Interviewer: The target is small ribosomal subunit protein uS19.

Target sequence: MGRSLKKGPFVDEHLMKKVEAQANDEKKKVIKTWSRRSTIFPSFIGYTIAVYDGRKHVPVYIQEDMVGHKLGEFAPTRTYKGHAADDKKTRRK

Starting nanobody, numbered sequentially along the chain: QLQLVESGGGLVQAGGSMRLSCAASRNIVRLSPGWHRQAPGKQRELVAKIYRDDPFYADSVKGRFTISRDNTKNTVYLQMNSLKVEDTAVYYCAAFSLPPKQTYWGQGTQVTVSS

Folding the sequences together gives this model.
């Protein structure tokens, strides 16, 4: 699927191949990925995908409710605390 | 608080079509609304889901069902074509909320496909 006449959700080809390779396995191995931008497809349900967060791969168990979202939404960057928007909201004190 | 109310279910002959609607009590643009179904004696399964403008379908319904939404009406639709007896189930509207991680469910509407 190299081209589409409409916008399609992004998924890393190597990730999709790893999911497809295990589709008929009774026990699915954890899949490591750096592709935080990959879309969660229905075929991912039931996998544990370890998603890189900038420091390590965080295991994410894929549930039905997550379909359509990006993997990175469930593996937030590790040390981020407070940011300019939050500082602006609290500076009224 | 989000309330979801399904409508449009009923009896239909195999090969027929039916459209389900799900009215949301507030704006759902930032949510991932979807449809699930549960046949008697089976586990609930995802049927279709939409995230922003991207639809996602279970393999069993791909090509026959179409999910859509109308954000001006806070309504989600499921157009079901080429219905089969195995599509018989209670259909639930659902919406997934990120922080906090939560799923909102409707009460369900029965769809019965007769041969």
């Amino acid at each position: 699927m190299g081209r589409s006449l409409k916008k399609g959700p992004f998924v890393d080809e190597h990730l999709m191949k790893k999911v497809e390779a295990q589709a008929n396995d009774e026990k699915k191995k954890v899949i490591k990925t750096w592709s935080r931008r990959s879309t969660i497809f229905p075929s991912f349900i039931g996998y544990t995908i370890a998603v890189y967060d900038g420091r390590k791969h965080v295991p994410v168990y894929i549930q039905e409710d997550m379909v359509g979202h990006k993997l990175g939404e469930f593996a937030p960057t590790r040390t981020y605390k407070g940011h300019a928007a939050d500082d602006k909201k609290t500076r009224r004190k | 608080q989000l309330q979801l109310v399904e409508s449009g279910g009923g009896l239909v002959q195999a090969g027929g079509s039916m459209r389900l609607s799900c009215a949301a009590s507030r704006n759902i643009v930032r949510l991932s609304p979807g449809w699930h179904r549960q046949a008697p004696g089976k586990q609930r399964e995802l049927v279709a889901k939409i995230y922003r403008d991207d639809p996602f379908y279970a393999d069993s319904v791909k090509g026959r069902f179409t999910i859509s939404r109308d954000n001006t009406k806070n309504t989600v639709y499921l157009q079901m074509n080429s219905l089969k007896v195995e599509d018989t189930a209670v259909y639930y509207c659902a919406a997934f909320s990120l922080p906090p991680k939560q799923t909102y469910w409707g009460q369900g509407t029965q769809v019965t496909v007769s041969s």

Every structure and outcome here reflects how a prediction model sees the interface, and none is a laboratory measurement.

What does the binder mutation F56→L do?

Designer: It is predicted to weaken binding. F56, in CDR2, rests against a largely nonpolar patch formed by the target's P9, T39, F41, P42, V67 and G68. With leucine, the model cannot place the binder reliably. Leucine is still hydrophobic, but it may cover the patch less well than a broad ring. The starting design remains the parent sequence, meaning the best so far, on which the next mutant is built.

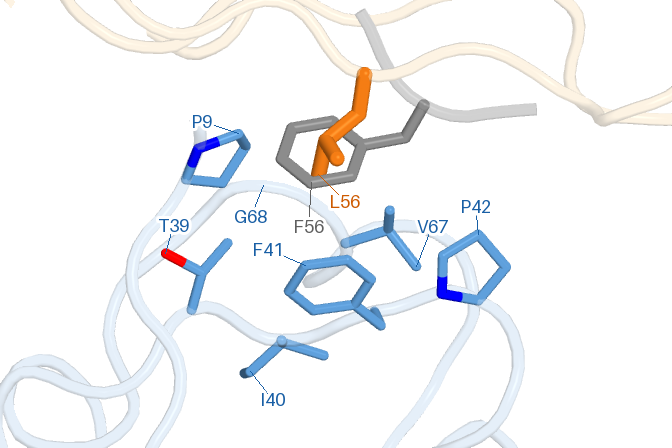
F56→L is shown with the old side chain gray, the new one orange and target residues, including P9, F41, P42 and V67, blue. Here and below, any dashes link polar atoms that lie close in one sampled model; some don't hold up in repeat predictions, and the text doesn't count them.

Interviewer: What about Y51→E, also in CDR2?

Designer: Predicted affinity decreases sharply. Y51 lies against the target's G68 and H69 and hydrogen bonds to its E73. The mutant has no dependable pose, but glutamate removes the ring and could bring a repelling negative charge near E73.

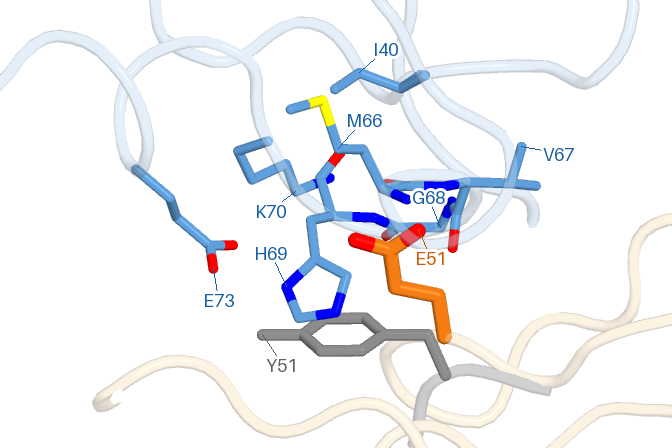
Y51→E is overlaid on the parent's pose beside target G68, H69 and E73.

Interviewer: How does F96→Y + S97→D + L98→R fare in CDR3?

Designer: This mutant is a much better predicted binder and becomes the parent sequence. F96 touches the target's D65, H69 and F74, whereas Y96 sits against its E64 and D65, an acidic pair that may suit the more polar ring. L98 touches target H69, E73 and F74, but R98 has no consistent partner, and neither does either residue at 97.

Elsewhere in the binder, P99 gains contact with target D65, and framework L46 trades its packing and backbone hydrogen bond with target E64 for the nonpolar P42 and I45. That rearrangement may help, but no single mutation can take the credit.

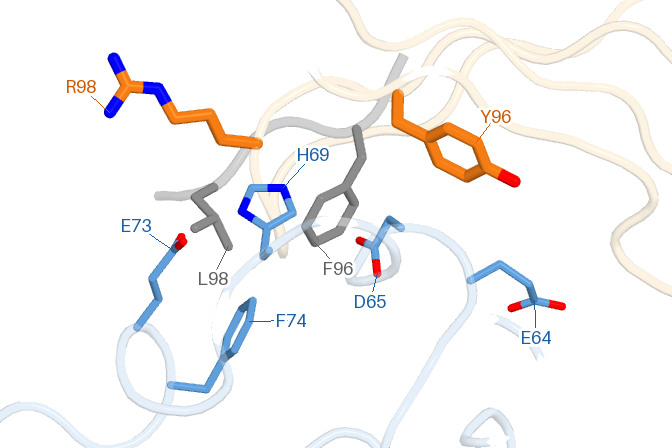
F96→Y + L98→R is shown with target E64, D65, H69, E73 and F74.

Interviewer: From there, what happens with Y51→S + F56→A + P99→T?

Designer: It comes out far behind in the prediction. In the parent sequence, Y51 touches target G68 and now hydrogen bonds to H69, F56 covers its nonpolar patch, and P99 in CDR3 meets target D65, M66, H69 and F74. The mutant's placement is uncertain. Losing both rings and a rigid proline probably costs packing, though the effects cannot be separated.

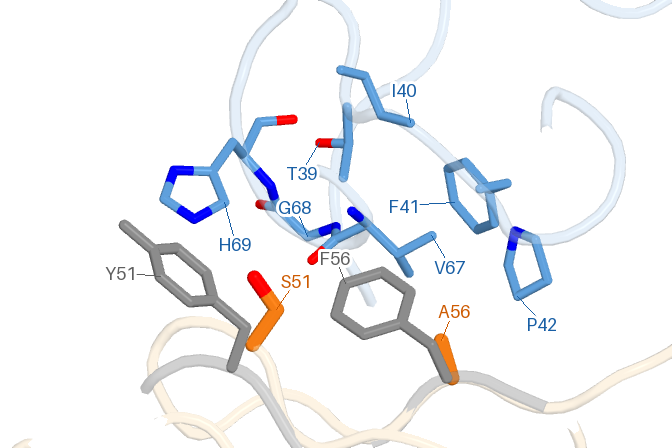
Y51→S + F56→A is overlaid on the parent's pose near target F41, P42, V67, G68 and H69.

Interviewer: And F56→D alone?

Designer: It is expected to reduce affinity greatly, and no reliable complex emerges. Aspartate is short and charged, so burying it against the target's F41, P42 and V67 would probably strip away its water while replacing little of the ring's surface.

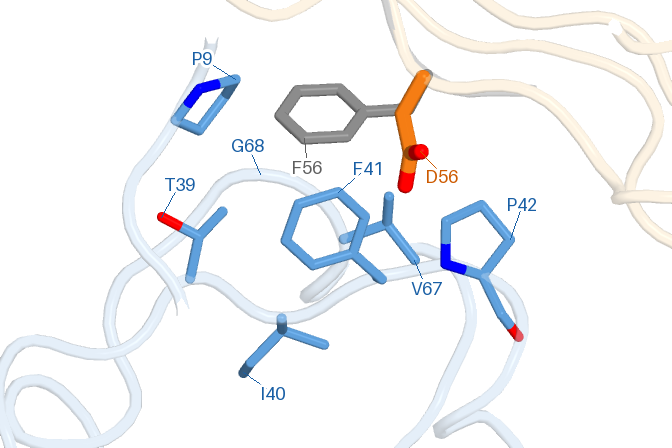
F56→D is superimposed on the parent's pose by target P9, F41, P42 and V67.

Interviewer: What does F56→V give?

Designer: A far poorer predicted binder, again without a trustworthy pose. Valine is nonpolar, but it branches close to the backbone and probably cannot reach across the patch as phenylalanine does. As with leucine, hydrophobicity alone seems insufficient.

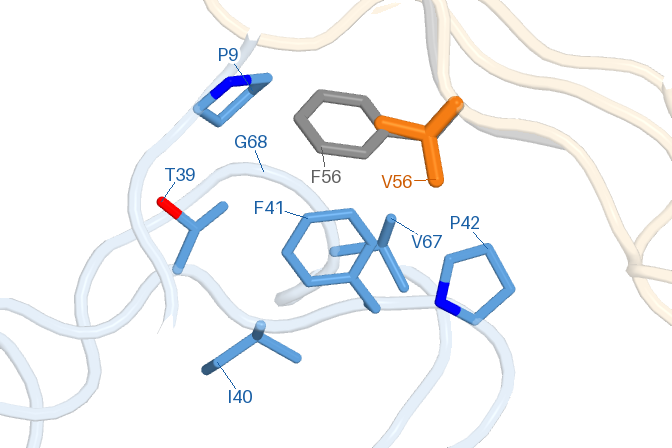
F56→V is placed on the parent's pose with target P9, T39, F41, P42 and V67.

Interviewer: How about F56→Y + Y57→M + A58→W, all in CDR2?

Designer: Together they are predicted to weaken binding substantially. Y56 keeps most of the phenylalanine's contacts but loses target P42. M57, like Y57, only grazes that proline, while W58 presses on target P42, I45 and V67, where alanine hardly reaches.

The binder shifts. Its L46 leaves target P42 and I45 for E64, its framework H36 stops packing on E64, and its R98 reaches target F74 and hydrogen bonds to the E73 backbone. The bulky tryptophan may displace its neighbours, but no mutant tests it alone.

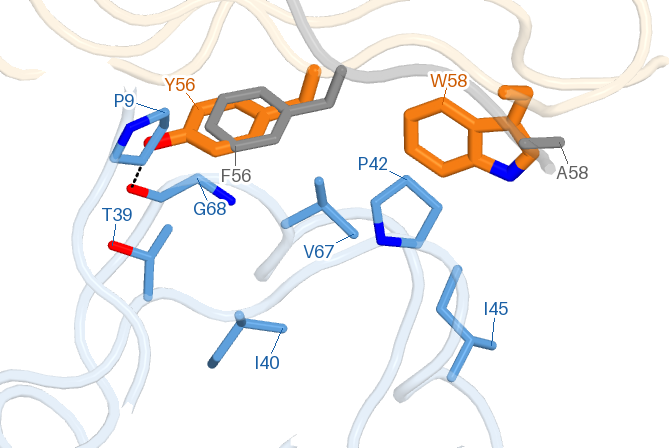
F56→Y + A58→W is shown with target P9, T39, P42, I45 and V67.

Interviewer: What is the outcome of Y51→K?

Designer: Predicted affinity decreases steeply, and the binder's position is unresolved. Lysine lacks the flat face that tyrosine lays on target G68 and H69. Since both charges fare badly here, loss of the ring is a likelier common cause than charge repulsion.

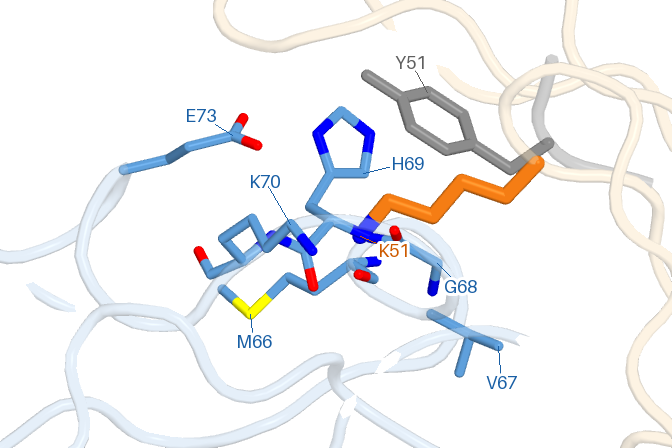
Y51→K is overlaid on the parent's pose near target G68, H69, K70 and E73.

Interviewer: And F56→P?

Designer: That mutant falls far behind in the prediction. The binder adopts a different pose, in which P56 makes no lasting contact with the target. Proline offers little reach toward the patch that F56 covers, and it may also distort the CDR2 backbone.

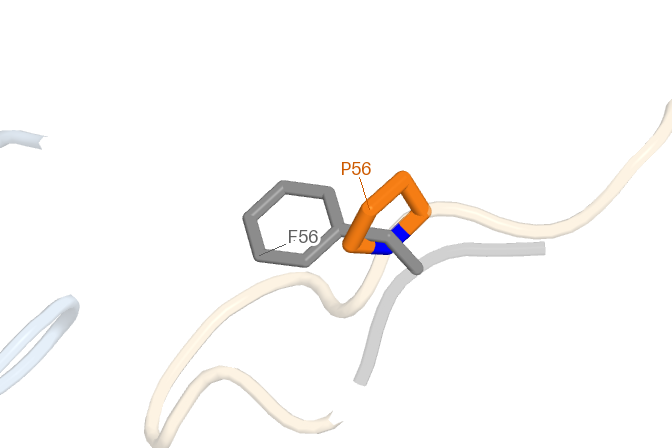
F56→P is shown with the parent binder laid onto the new pose and no target residue close enough to draw.

Interviewer: What does D97→S do in CDR3?

Designer: It is predicted to strengthen binding, so this mutant, with the starting serine back at 97, becomes the parent sequence. Neither residue holds a contact with the target, but their neighbours change partners. Binder R98 gains a salt bridge to target D65 and packs against F74, and binder K101 hydrogen bonds to target Q63. Meanwhile, binder P99 leaves target D65, M66 and H69. Removing a negative charge beside R98 may free the arginine to pair with the target.

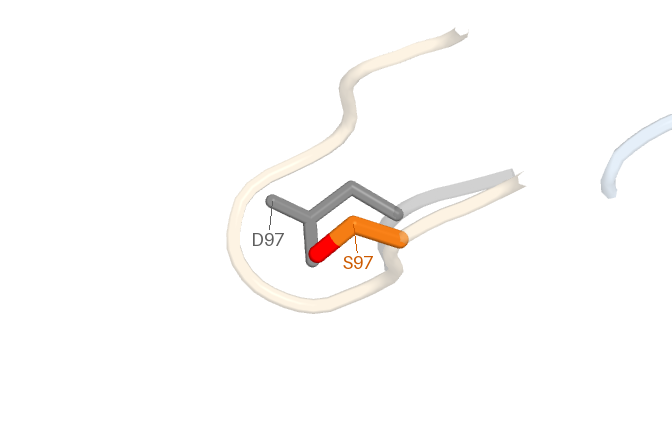
D97→S is shown with no target residue near enough to draw.

Interviewer: How does Y57→F compare with this parent sequence?

Designer: Predicted affinity is about the same, and the mutation is not carried forward. Either ring merely brushes target P42, so the hydroxyl appears to add little.

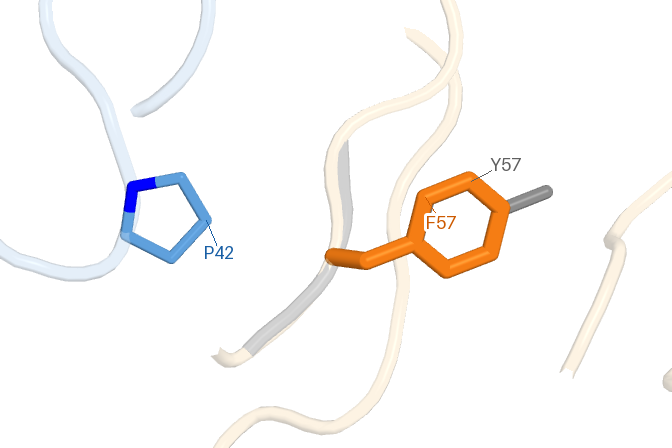
Y57→F is shown beside target P42.

Interviewer: What about K49→L + Y51→F + Y96→L, spanning CDR2 and CDR3?

Designer: The combination is expected to reduce affinity. K49 hydrogen bonds to the backbone of target E64, D65 and V67, while leucine, whose side chain cannot donate such bonds, keeps only the packing on V67. F51 preserves the contacts with target G68 and H69. L96 still touches target D65 but loses E64, and binder K101 loses its bond to target Q63. The missing hydrogen bonds are a plausible cause, though the blame cannot be assigned to one mutation.

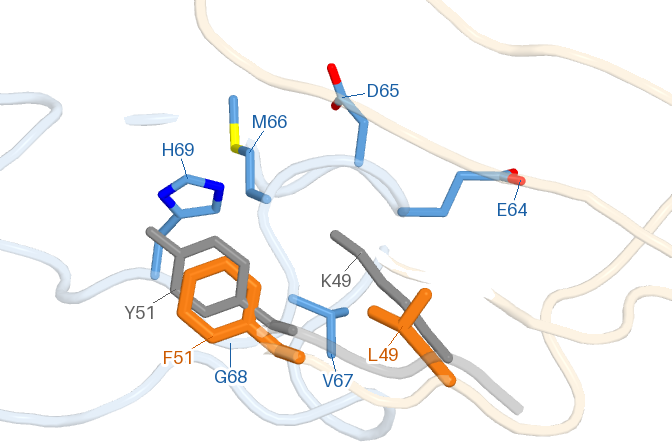
K49→L + Y51→F is shown with target E64, D65, V67, G68 and H69.

Interviewer: And D53→G, in CDR2?

Designer: It comes out roughly level in the prediction, so the parent sequence stays. Neither aspartate nor glycine consistently touches the target here, which may explain the tolerance.

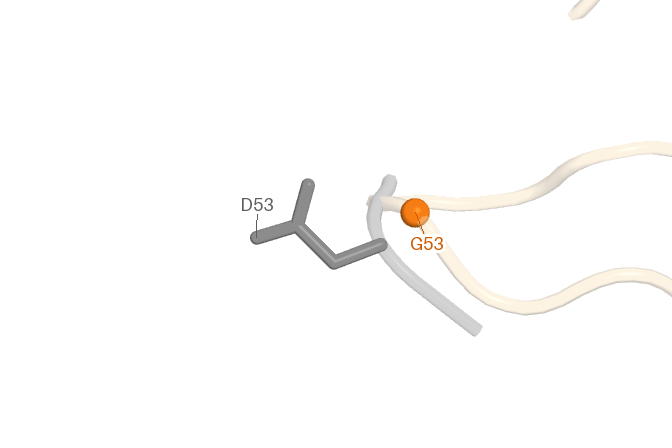
D53→G is shown with no target residue within drawing distance.

Interviewer: What happens with Y57→E?

Designer: It makes a much poorer predicted binder, with no settled pose. Y57 only skims target P42, so its contacts do not explain the result. Given that phenylalanine is tolerated, the ring may support the shape of CDR2, or a negative charge may be unwelcome there.

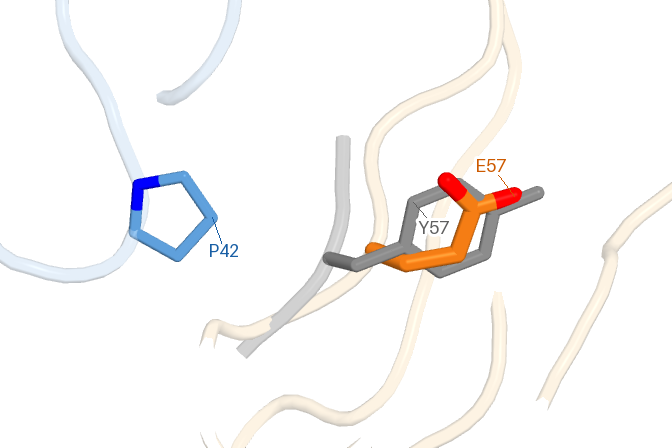
Y57→E is overlaid on the parent's pose next to target P42.

Interviewer: How does Y51→Q fare?

Designer: It is predicted to weaken binding markedly, and the model is unsure where the binder sits. Glutamine is neutral and can form hydrogen bonds, so this result adds to the inference that what matters is a ring lying on target G68 and H69.

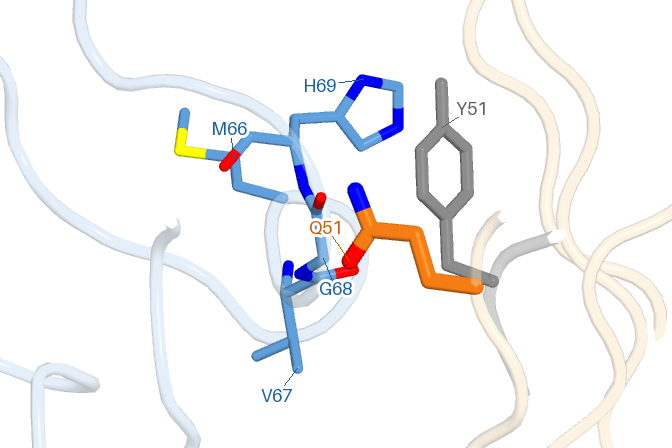
Y51→Q is superimposed on the parent's pose with target M66, V67, G68 and H69.

Interviewer: What about R98→P?

Designer: Predicted affinity decreases. R98 packs against target D65 and F74 and forms a salt bridge with D65, whereas proline finds no stable partner. Binder K101 gives up target Q63 to pair with D65 instead, which apparently does not make up for the arginine.

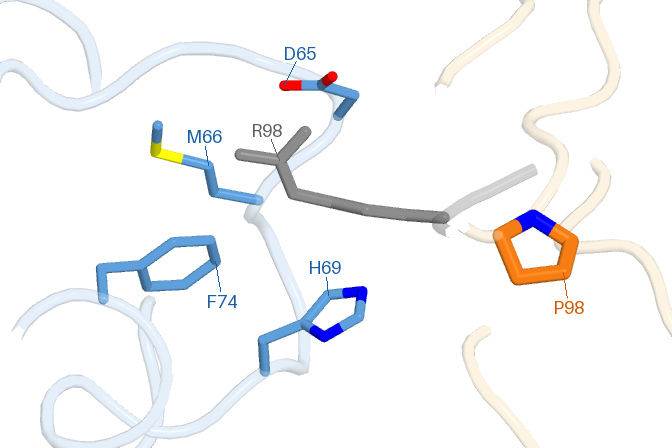
R98→P is shown with target D65, M66, H69 and F74.

Interviewer: And Y51→T + A58→S + Y96→V?

Designer: That set is expected to reduce affinity severely. It removes the Y51 ring from target G68 and H69 and the Y96 ring from target E64 and D65, and it adds a hydroxyl at 58, where alanine scarcely meets target P42. There is no reliable pose to inspect. The result fits the other nonaromatic replacements at 51, although any of these mutations could contribute.

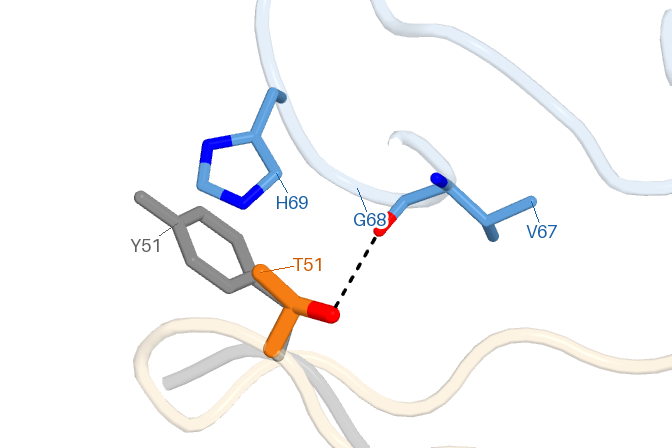
Y51→T is shown with target V67, G68 and H69.

Interviewer: Which design ranks best overall?

Designer: The D97→S mutant, which differs from the start only by F96→Y + L98→R. It is a far better predicted binder than the starting nanobody, and its interface is modelled with confidence.

Its sequence is: QLQLVESGGGLVQAGGSMRLSCAASRNIVRLSPGWHRQAPGKQRELVAKIYRDDPFYADSVKGRFTISRDNTKNTVYLQMNSLKVEDTAVYYCAAYSRPPKQTYWGQGTQVTVSS

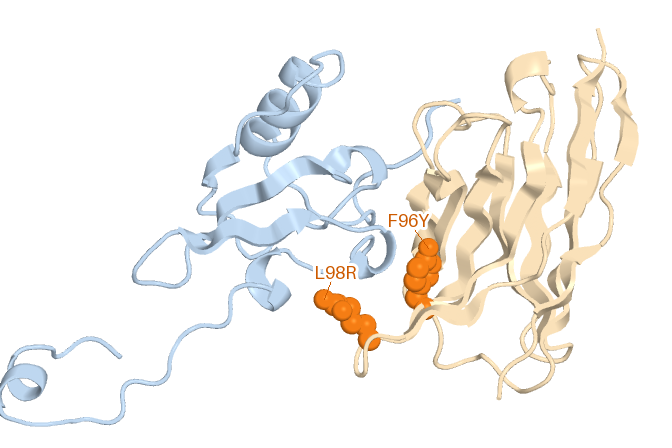
The whole final complex is shown with the target pale blue, the binder pale orange and the side chains from F96→Y + L98→R as orange spheres.

Interviewer: What does this target want from a binder?

Designer: The predictions favor aromatic rings in CDR2: phenylalanine at 56 for the target's patch around P9, F41, P42 and V67, and tyrosine at 51 for its G68 and H69. Phenylalanine at 51 keeps those contacts but is untested alone.

Around the target's acidic E64 and D65, they favor polar and positive side chains. Binder K49 bonds to the backbone, Y96 lies against both residues, R98 pairs with D65, and K101 reaches the neighbouring Q63. The benefit of Y96 and R98 is established only as a pair relative to the start. In the binder's framework, H36 meets target E64, and L46 covers target P42, I45 and V67.

The predictions argue against aliphatic or charged replacements at binder position 56, nonaromatic polar ones at 51, a negative charge at 57 or 97, and proline at 98. Bulk at 58 and leucine at 49 are suspect, though only from combined mutations. Glycine at 53 and phenylalanine at 57 leave predicted affinity about where it is.